The target is a Mycolicibacterium transcriptional regulator, or possibly one domain of it: MSHRFQGRCRYCDESFTVSQGDGVFFHLLHCDRCGEAKPIGFEELGELHLRYLESLPNGHCLLDAHRDAYVRVHIAVEPVSTADYRAGVHALAGECGCGGRFRFDAPPRCPVCRSTRITLAQGSGNQSM

The starting binder is an antibody Fv, numbered sequentially along each chain: VH: EVQLVQSGAEVKKPGESLKISCKGSGYTSTDGSIHWVRQAPGQRLEWMGSIDLEDGDPAYNQKFKDRFVFSLDTSVSTAYLQISSLKAEDTAVYYCARGRDKDKEYWGQGTTVTVSS VL: DIQMTQSPSSVSASVGDRVTITCSASQGNGLGLNWYQQKPGKAPKLLIYHASSLGSGVPSRFSGSGSGTDFTLTISSLQPEDFATYYCQYLYFDERTFGGGTKLEIK

In silico complex, binder last:
């Protein structure tokens, strides 16, 4: 689930909201240069996401459990490795306007100075960074 | 009212060490950082780095990763800048500053360091 | 490394004049540009943060503009207390870089 945290930059002391984690219908990626968040929808991924679900032994989309069952019964798709799936998602996400790339493993960044040295507020969301 | 009071002027010889203090008062939060800024005579300001007030984690400008150490003693609300193996080019005024809180920054009065033989 | 070019290095002006000072960064796409005023023997005073936001107690005759790599400080009607040295500071990634300064002198 996607969560919003209060973060503080350790270089410039700015406070800001940080979004992390996938949503119900999307992955959340960040630009590896400026830290801008970009949601990549499962519907937008299309067949690639269906191939990903096929590769998961117990995987399902919470709101798409009905679609998952329908696909498994009625539509044969070739499963995809996690590595190939992530590469496809990165390709669809494309480049950020700042010249960076949206990636699963990119950290959030300070919106003012772009530093990754961020302290997250206790008890408001995921605290591991 | 927030105040940062720095230790007094120092006159040193090359090779010696010194420790500048920056005592804070009047603020109610441990959020933020103390920054260290150097200004040699007639020269521009130079950001040396900072230290986080919550956990004491320092971040250094690459130019100042050698011979310069930031530290905290939270029991007396004091940040320290330690300089070892002093060189003549370390002659400068050294400032501490609290990171910006909304629209205001707080600066110490500066500590003049003279390194001469 | 970020190189900051601040212009002019000095300017002579009269009370009431409009003064413009510029800073250019060699690279960057951030908004973290501060302007400071420094008088002899004193610590710097924050004038502008985030390129255009006024610091606490700063008169409205000071204004800042710009984004990315090019930034401007303007004093719309110079006052006697404005004669000082002005510095920009760019915050980008893990660097904070001051400009070379602009000495504003009375004509």
């Amino acid at each position: 689930m996607s969560h919003r945290f209060q973060g503080r930059c350790r270089y410039c002391d700015e406070s800001f909201t940080v979004s992390q984690g996938d949503g119900v219908f999307f992955h959340l990626l960040h630009c590896d240069r400026c830290g801008e968040a970009k949601p990549i929808g499962f519907e937008e991924l299309g067949e690639l996401h269906l191939r990903y679900l096929e590769s998961l032994p117990n995987g399902h989309c919470l709101l798409d459990a009905h679609r998952d069952a329908y696909v498994r019964v009625h539509i044969a798709v070739e499963p995809v490795s996690t590595a190939d799936y992530r590469a496809g998602v990165h390709a669809l996400a494309g480049e950020c306007g700042c010249g960076g790339r949206f990636r699963f493993d990119a950290p959030p960044r300070c919106p003012v100075c772009r530093s990754t040295r961020i302290t997250l507020a206790q008890g408001s969301g995921n605290q591991s960074m | 009212e927030v105040q940062l009071v720095q230790s007094g002027a120092e006159v040193k010889k090359p090779g010696e060490s010194l420790k500048i203090s920056c005592k804070g008062s009047g603020y109610t939060s441990t959020d933020g950082s103390i920054h260290w800024v150097r200004q040699a005579p007639g020269q521009r300001l130079e950001w040396m780095g900072s230290i986080d007030l919550e956990d004491g984690d320092p971040a250094y400008n690459q130019k100042f990763k050698d011979r310069f150490v930031f530290s905290l003693d939270t029991s007396v609300s004091t940040a320290y800048l330690q300089i070892s193996s002093l060189k003549a080019e370390d002659t400068a005024v050294y400032y501490c500053a609290r990171g910006r809180d909304k629209d205001k920054e707080y600066w110490g009065q500066g500590t003049t360091v003279t390194v001469s033989s | 490394d970020i190189q900051m070019t601040q212009s002019p290095s000095s300017v002579s002006a009269s009370v009431g004049d409009r003064v413009t000072i510029t800073c250019s960064a060699s690279q960057g796409n951030g908004l973290g540009l501060n302007w400071y005023q420094q008088k002899p023997g004193k610590a710097p005073k924050l004038l502008i943060y985030h390129a255009s936001s006024l610091g606490s107690g700063v008169p409205s005759r000071f204004s800042g503009s710009g984004s990315g790599t090019d930034f401007t400080l303007t004093i719309s009607s110079l006052q006697p207390e404005d004669f000082a040295t002005y510095y920009c500071q760019y915050l980008y990634f893990d660097e904070r870089t001051f400009g070379g300064g602009t000495k504003l002198e009375i004509k």

The site is mostly loops, with a few strand residues. One stretch runs from Arg8 to Glu14 and includes Tyr11, another runs from Arg109 to Arg117, and Arg33 also contributes. Antibody residues are marked heavy-chain or light-chain, and all others belong to the target.

Every structure and outcome here comes from computational prediction, not measurement. Each step is compared with the parent, the best design up to that point.

Q: What do heavy-chain Asp55→Val and Gly99→Tyr do? The aspartate forms a salt bridge with Arg10, and the glycine grazes Asp13.

A: The pair ranks worse and is dropped. No reliable binding geometry emerges, so either the removal of a charge or crowding by the new ring could be responsible.

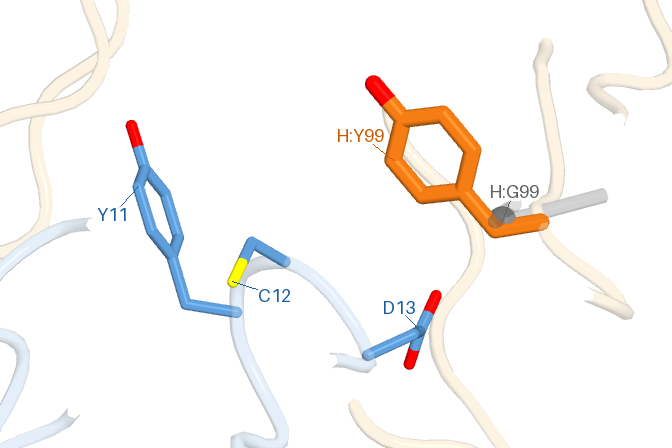
Heavy-chain Gly99→Tyr near Tyr11, Cys12 and Asp13, with the old side chain gray, the new one orange and target residues blue. These views use one predicted model apiece and draw its polar contacts as dashes; some don't hold up in repeat predictions, and the text doesn't count them.

Q: How about heavy-chain Ser33→Asp with light-chain Phe93→Glu? The serine hydrogen-bonds to Asp13 and the Arg10 backbone. The phenylalanine rests against Arg33 and Arg114 and makes a backbone hydrogen bond with Cys113.

A: The ranking is about level, so the parent stays. The new aspartate pairs with Arg8 and Arg10, and the glutamate with Arg109. However, the aspartate sits near the like charge of Asp13, and heavy-chain Asp52 and Asp55 lose their bridges to Arg10. Gains and losses may cancel.

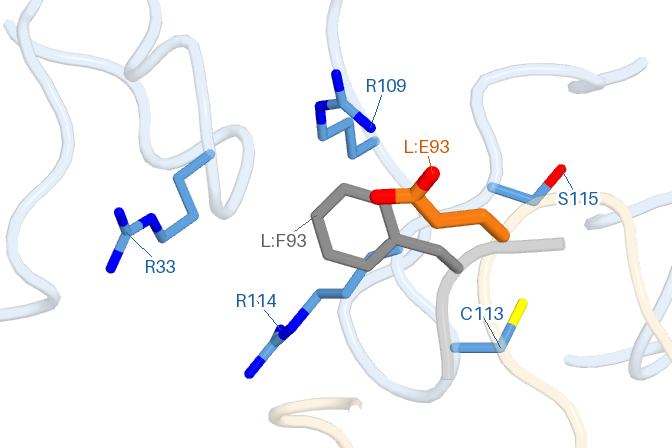
Light-chain Phe93→Glu with Arg33, Arg109, Cys113, Arg114 and Ser115.

Q: What follows from light-chain Gly32→Arg and Asp94→Tyr? The glycine brushes Val112, while the aspartate lies against Tyr11 and hydrogen-bonds to Ser115.

A: This is predicted to destabilize the complex and is not kept. The model cannot place the antibody with confidence. Both replacements are bulkier, and one brings positive charge toward an arginine-rich surface, so either might fit poorly.

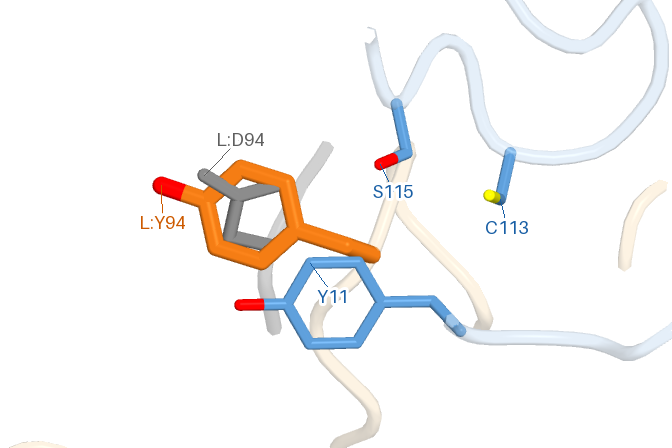
Light-chain Asp94→Tyr, laid onto the parent's pose, with Tyr11, Cys113 and Ser115.

Q: And heavy-chain Asp57→Tyr with light-chain Asp94→Thr? The former aspartate bridges Arg10 and Arg117, and the latter contacts Tyr11 and Ser115.

A: The change is expected to reduce affinity, and the parent stands. The docking is too uncertain to read contacts from, though removing acids that face a basic site is a plausible cause.

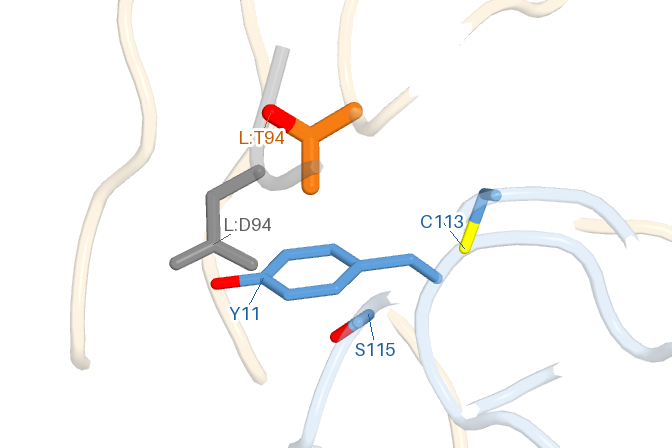
Light-chain Asp94→Thr beside Tyr11, Cys113 and Ser115.

Q: What happens with heavy-chain Ile34→Met and light-chain Tyr92→Arg? The isoleucine has no consistent target contact, and the tyrosine leans on Arg114.

A: The variant ranks worse and is set aside, with no dependable pose. An arginine next to Arg114 could be repelled, although the methionine might also disturb its own loop.

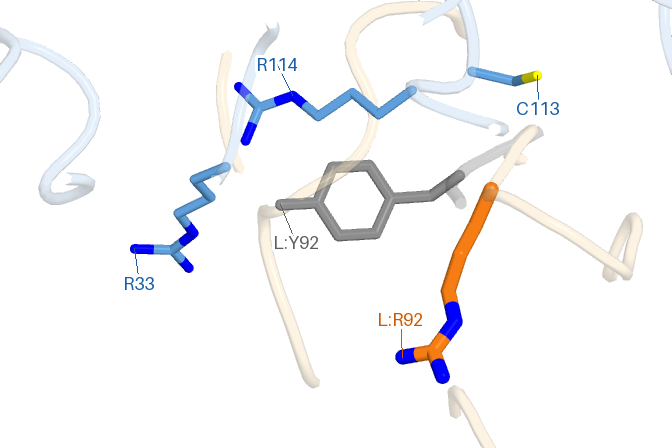
Light-chain Tyr92→Arg near Arg33, Cys113 and Arg114.

Q: How do heavy-chain Ser33→Thr and Pro58→Tyr fare? The serine bonds to Asp13 and the Arg10 backbone, and the proline only skims Arg117.

A: Together they are expected to enhance affinity, and they become part of the parent. The threonine keeps the serine's bonds and adds one from its own backbone to Asp13, while the tyrosine stays peripheral. Heavy-chain His35 now engages Tyr11, although light-chain Arg96 loses its hydrogen bond to that residue's backbone. Threonine's branching may steady the hydroxyl, but either substitution could be behind the gain.

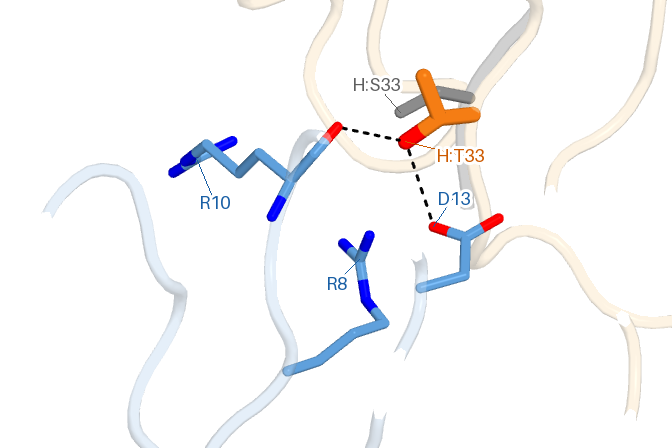
Heavy-chain Ser33→Thr with Arg8, Arg10 and Asp13.

Q: What comes of heavy-chain Ser50→Asp and light-chain Arg96→Lys? The serine lightly touches Arg10 and Tyr11, and the arginine packs against Tyr11 and Cys113.

A: The prediction is a less stable complex, so neither is retained. The aspartate reaches Arg117 and the lysine bonds to the Tyr11 backbone. Meanwhile, heavy-chain Thr33 loses its bonds to Asp13, and heavy-chain His35 its bond to Tyr11. The new salt bridge may not repay that disruption.

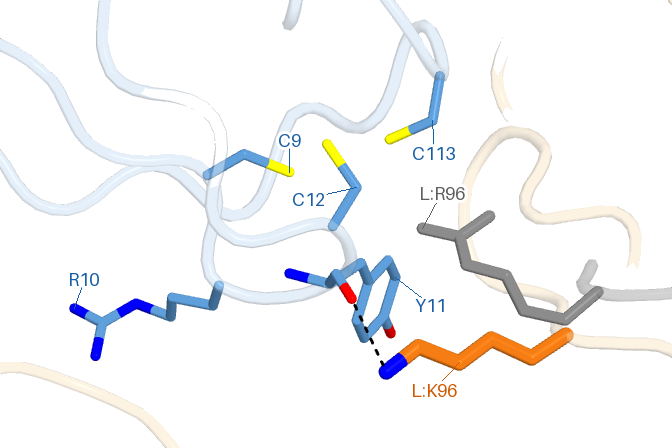
Light-chain Arg96→Lys among Cys9, Arg10, Tyr11, Cys12 and Cys113.

Q: What about heavy-chain Tyr58→Asn with light-chain Arg96→Met? The tyrosine just reaches Arg117, and the arginine lies against Tyr11 and Cys113.

A: Predicted affinity is essentially unchanged, and the parent remains. The asparagine is as marginal as the ring it replaces, and the methionine still packs on Tyr11. This suggests that neither the ring nor the positive charge is essential.

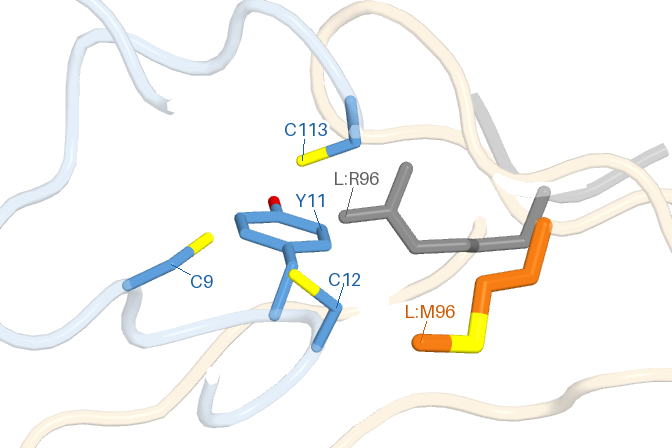
Light-chain Arg96→Met with Cys9, Tyr11, Cys12 and Cys113.

Q: Where do heavy-chain Thr33→Asp and Asp55→Ala lead? The threonine hydrogen-bonds to Asp13 and the Arg10 backbone, and the aspartate pairs with Arg10.

A: This design ranks far worse, lacks a trustworthy pose and is discarded. It puts an acid near Asp13 while removing one from Arg10. Aspartate at heavy-chain 33 is tolerated in the second step, in different company, so it may not explain the drop alone.

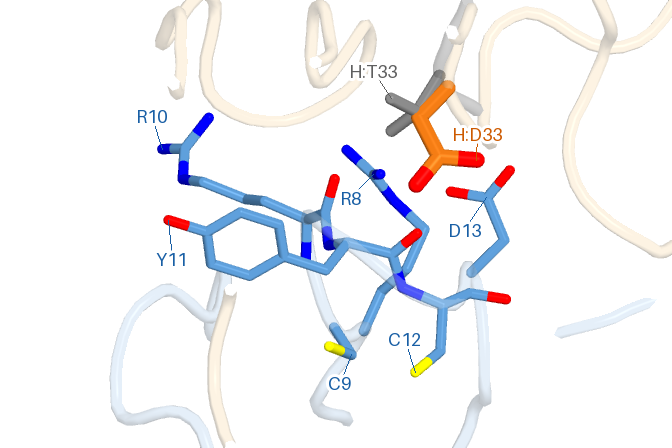
Heavy-chain Thr33→Asp, laid onto the parent's pose, with target residues Arg8 through Asp13.

Q: What is the effect of heavy-chain Glu54→Ser and light-chain Phe93→Glu? The existing glutamate forms a salt bridge with Arg8. The phenylalanine packs on Arg114 and shares a backbone bond with Cys113.

A: They are predicted to stabilize the complex, and both carry forward. The serine holds Arg8 through a hydrogen bond, and the new glutamate keeps the phenylalanine's contacts while adding a salt bridge to Arg109. That bridge is a likely contributor. It also appears in the level second step, where the accompanying substitution may mask its benefit.

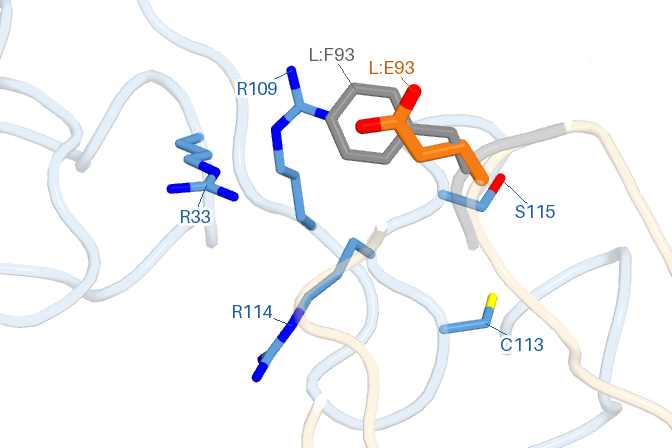
Light-chain Phe93→Glu shown against Arg33, Arg109, Cys113, Arg114 and Ser115.

Q: How does the design respond to heavy-chain Gly32→Asn and light-chain Arg96→Leu? The glycine grazes Arg8 and Asp13, and in this parent the arginine bonds to the Tyr11 backbone.

A: It ranks about the same, leaving the parent in place. The asparagine makes little contact, and the leucine packs against Tyr11. As with methionine, nonpolar contact seems an adequate stand-in for the arginine.

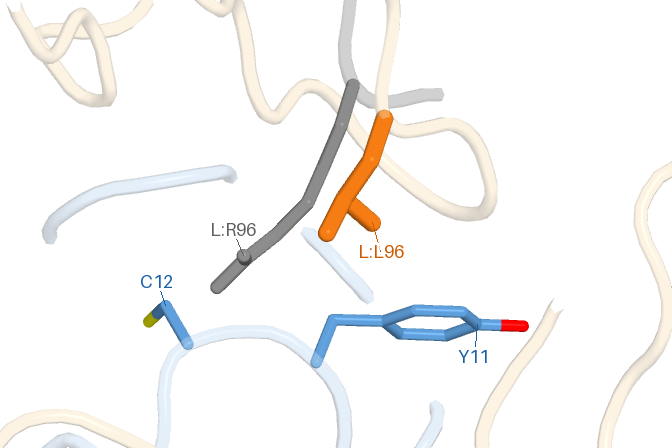
Light-chain Arg96→Leu beside Tyr11 and Cys12.

Q: What do heavy-chain Gly32→Glu and light-chain Glu93→Tyr bring? The glycine sits at the edge of Arg8 and Asp13, while the existing glutamate bridges Arg109 and contacts Cys113 and Arg114.

A: They are expected to reduce affinity sharply and are rejected. The tyrosine packs on Arg109 and Arg114 and bonds to the Arg33 backbone, but the salt bridge is gone, and light-chain Tyr92 loses its packing on Arg114. The new heavy-chain glutamate gains no firm partner and lies near Asp13. Both the lost bridge and the added acid could be costly.

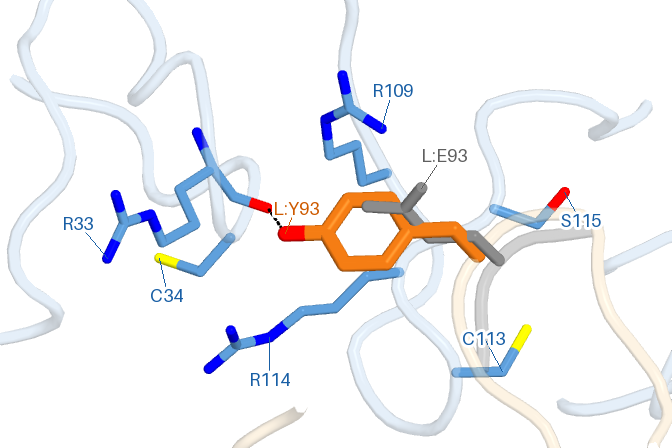
Light-chain Glu93→Tyr with Arg33, Cys34, Arg109, Cys113, Arg114 and Ser115.

Q: And heavy-chain Tyr58→Thr with light-chain Gly30→Ser? The tyrosine skims Arg117, and the glycine brushes Val112 and Arg114.

A: The pair ranks better and joins the parent. The serine hydrogen-bonds to the Val112 backbone, and light-chain Leu31 now packs on Val112, though light-chain Gly32 gives up a backbone bond there. The threonine remains peripheral, so a closer fit around Val112 is a reasonable, unproven explanation.

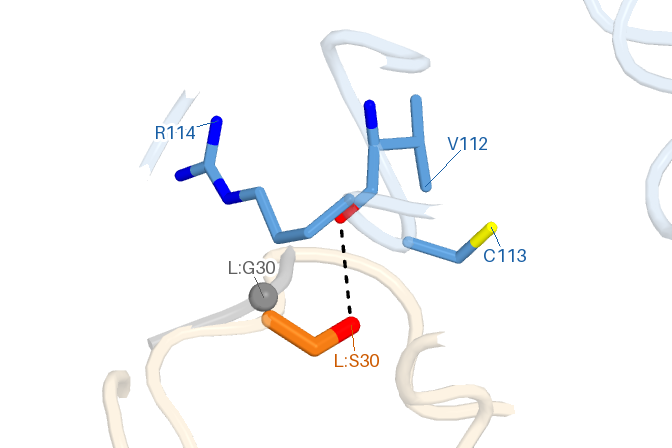
Light-chain Gly30→Ser near Val112, Cys113 and Arg114.

Q: What results from heavy-chain Ser50→Arg and light-chain Tyr92→Val? The serine has only glancing contact with Arg10 and Tyr11, and the tyrosine rests on Arg114.

A: Predicted stability hardly moves, so the parent is kept. The arginine packs on Arg10 and Tyr11, whereas the valine leaves Arg114 and just reaches Cys113. Packing gained on one side may offset packing lost on the other.

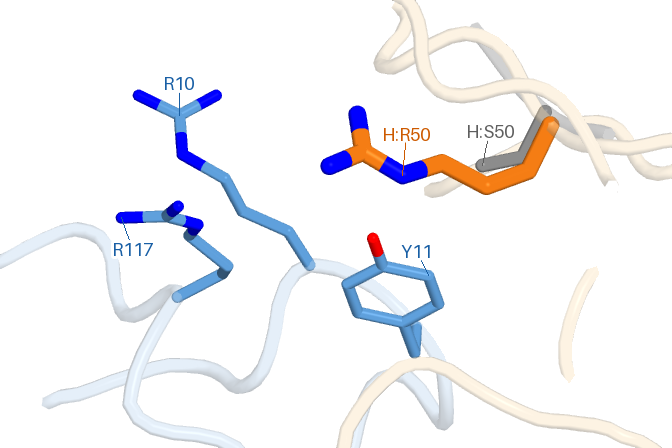
Heavy-chain Ser50→Arg with Arg10, Tyr11 and Arg117.

Q: How do heavy-chain Arg100→Tyr and light-chain Leu91→Ile compare with the parent? The arginine forms a salt bridge with Glu14, and the leucine is in faint contact with Cys12 and Cys113.

A: They are predicted to destabilize the complex and are not adopted. The isoleucine packs on both cysteines, but the tyrosine finds no lasting contact. Losing the Glu14 bridge probably outweighs the added packing.

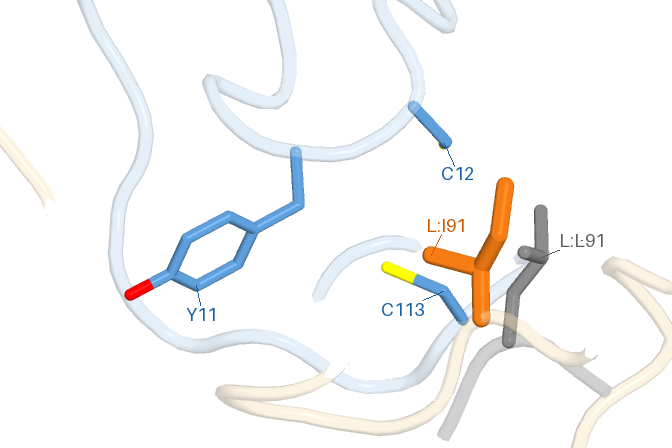
Light-chain Leu91→Ile beside Tyr11, Cys12 and Cys113.

The best design overall carries heavy-chain Ser33→Thr, Glu54→Ser and Pro58→Thr, with light-chain Gly30→Ser and Phe93→Glu. It ranks far better than the start, and its predicted interface is moderately confident.

Its sequence is: VH: EVQLVQSGAEVKKPGESLKISCKGSGYTSTDGTIHWVRQAPGQRLEWMGSIDLSDGDTAYNQKFKDRFVFSLDTSVSTAYLQISSLKAEDTAVYYCARGRDKDKEYWGQGTTVTVSS VL: DIQMTQSPSSVSASVGDRVTITCSASQGNSLGLNWYQQKPGKAPKLLIYHASSLGSGVPSRFSGSGSGTDFTLTISSLQPEDFATYYCQYLYEDERTFGGGTKLEIK

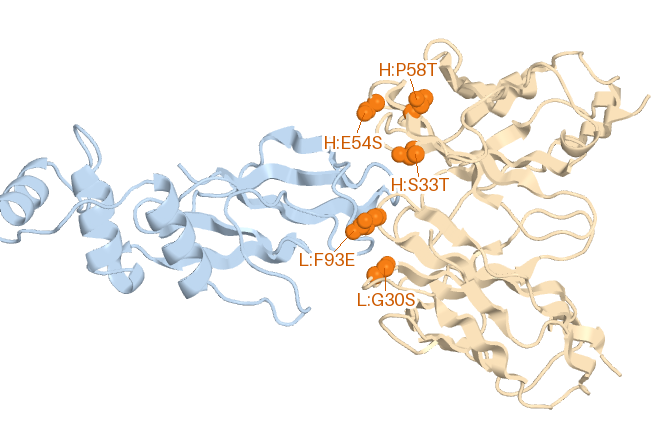
The final complex, with the target pale blue, the antibody pale orange and side chains that differ from the start as orange spheres.

So what does this target want? Because the substitutions come in pairs, lessons about single positions are inferences. The predictions favor acids placed against its arginines: heavy-chain Asp52, Asp55 and Asp57 around Arg8, Arg10 and Arg117, and light-chain Glu93 at Arg109. The acidic Glu14 calls for the opposite charge, supplied by heavy-chain Arg100.

Small hydroxyl side chains suit heavy-chain 33, beside Asp13, heavy-chain 54, beside Arg8, and light-chain 30, at the Val112 backbone. Tyr11 is cradled by heavy-chain His35, Trp47 and Ala59 and by light-chain Asp94 and Arg96, while light-chain Leu31 and His50 cover Val112. Light-chain 96 appears to accept nonpolar replacements, and heavy-chain 58 makes little contact whatever occupies it.

The predictions argue against removing the acids at heavy-chain 55 and 57 or light-chain 93 and 94, giving up the Glu14 bridge, or adding negative charge near Asp13. They also favor keeping the existing hydrogen bonds intact, since a new salt bridge can arrive with no overall gain when its neighbors lose their contacts.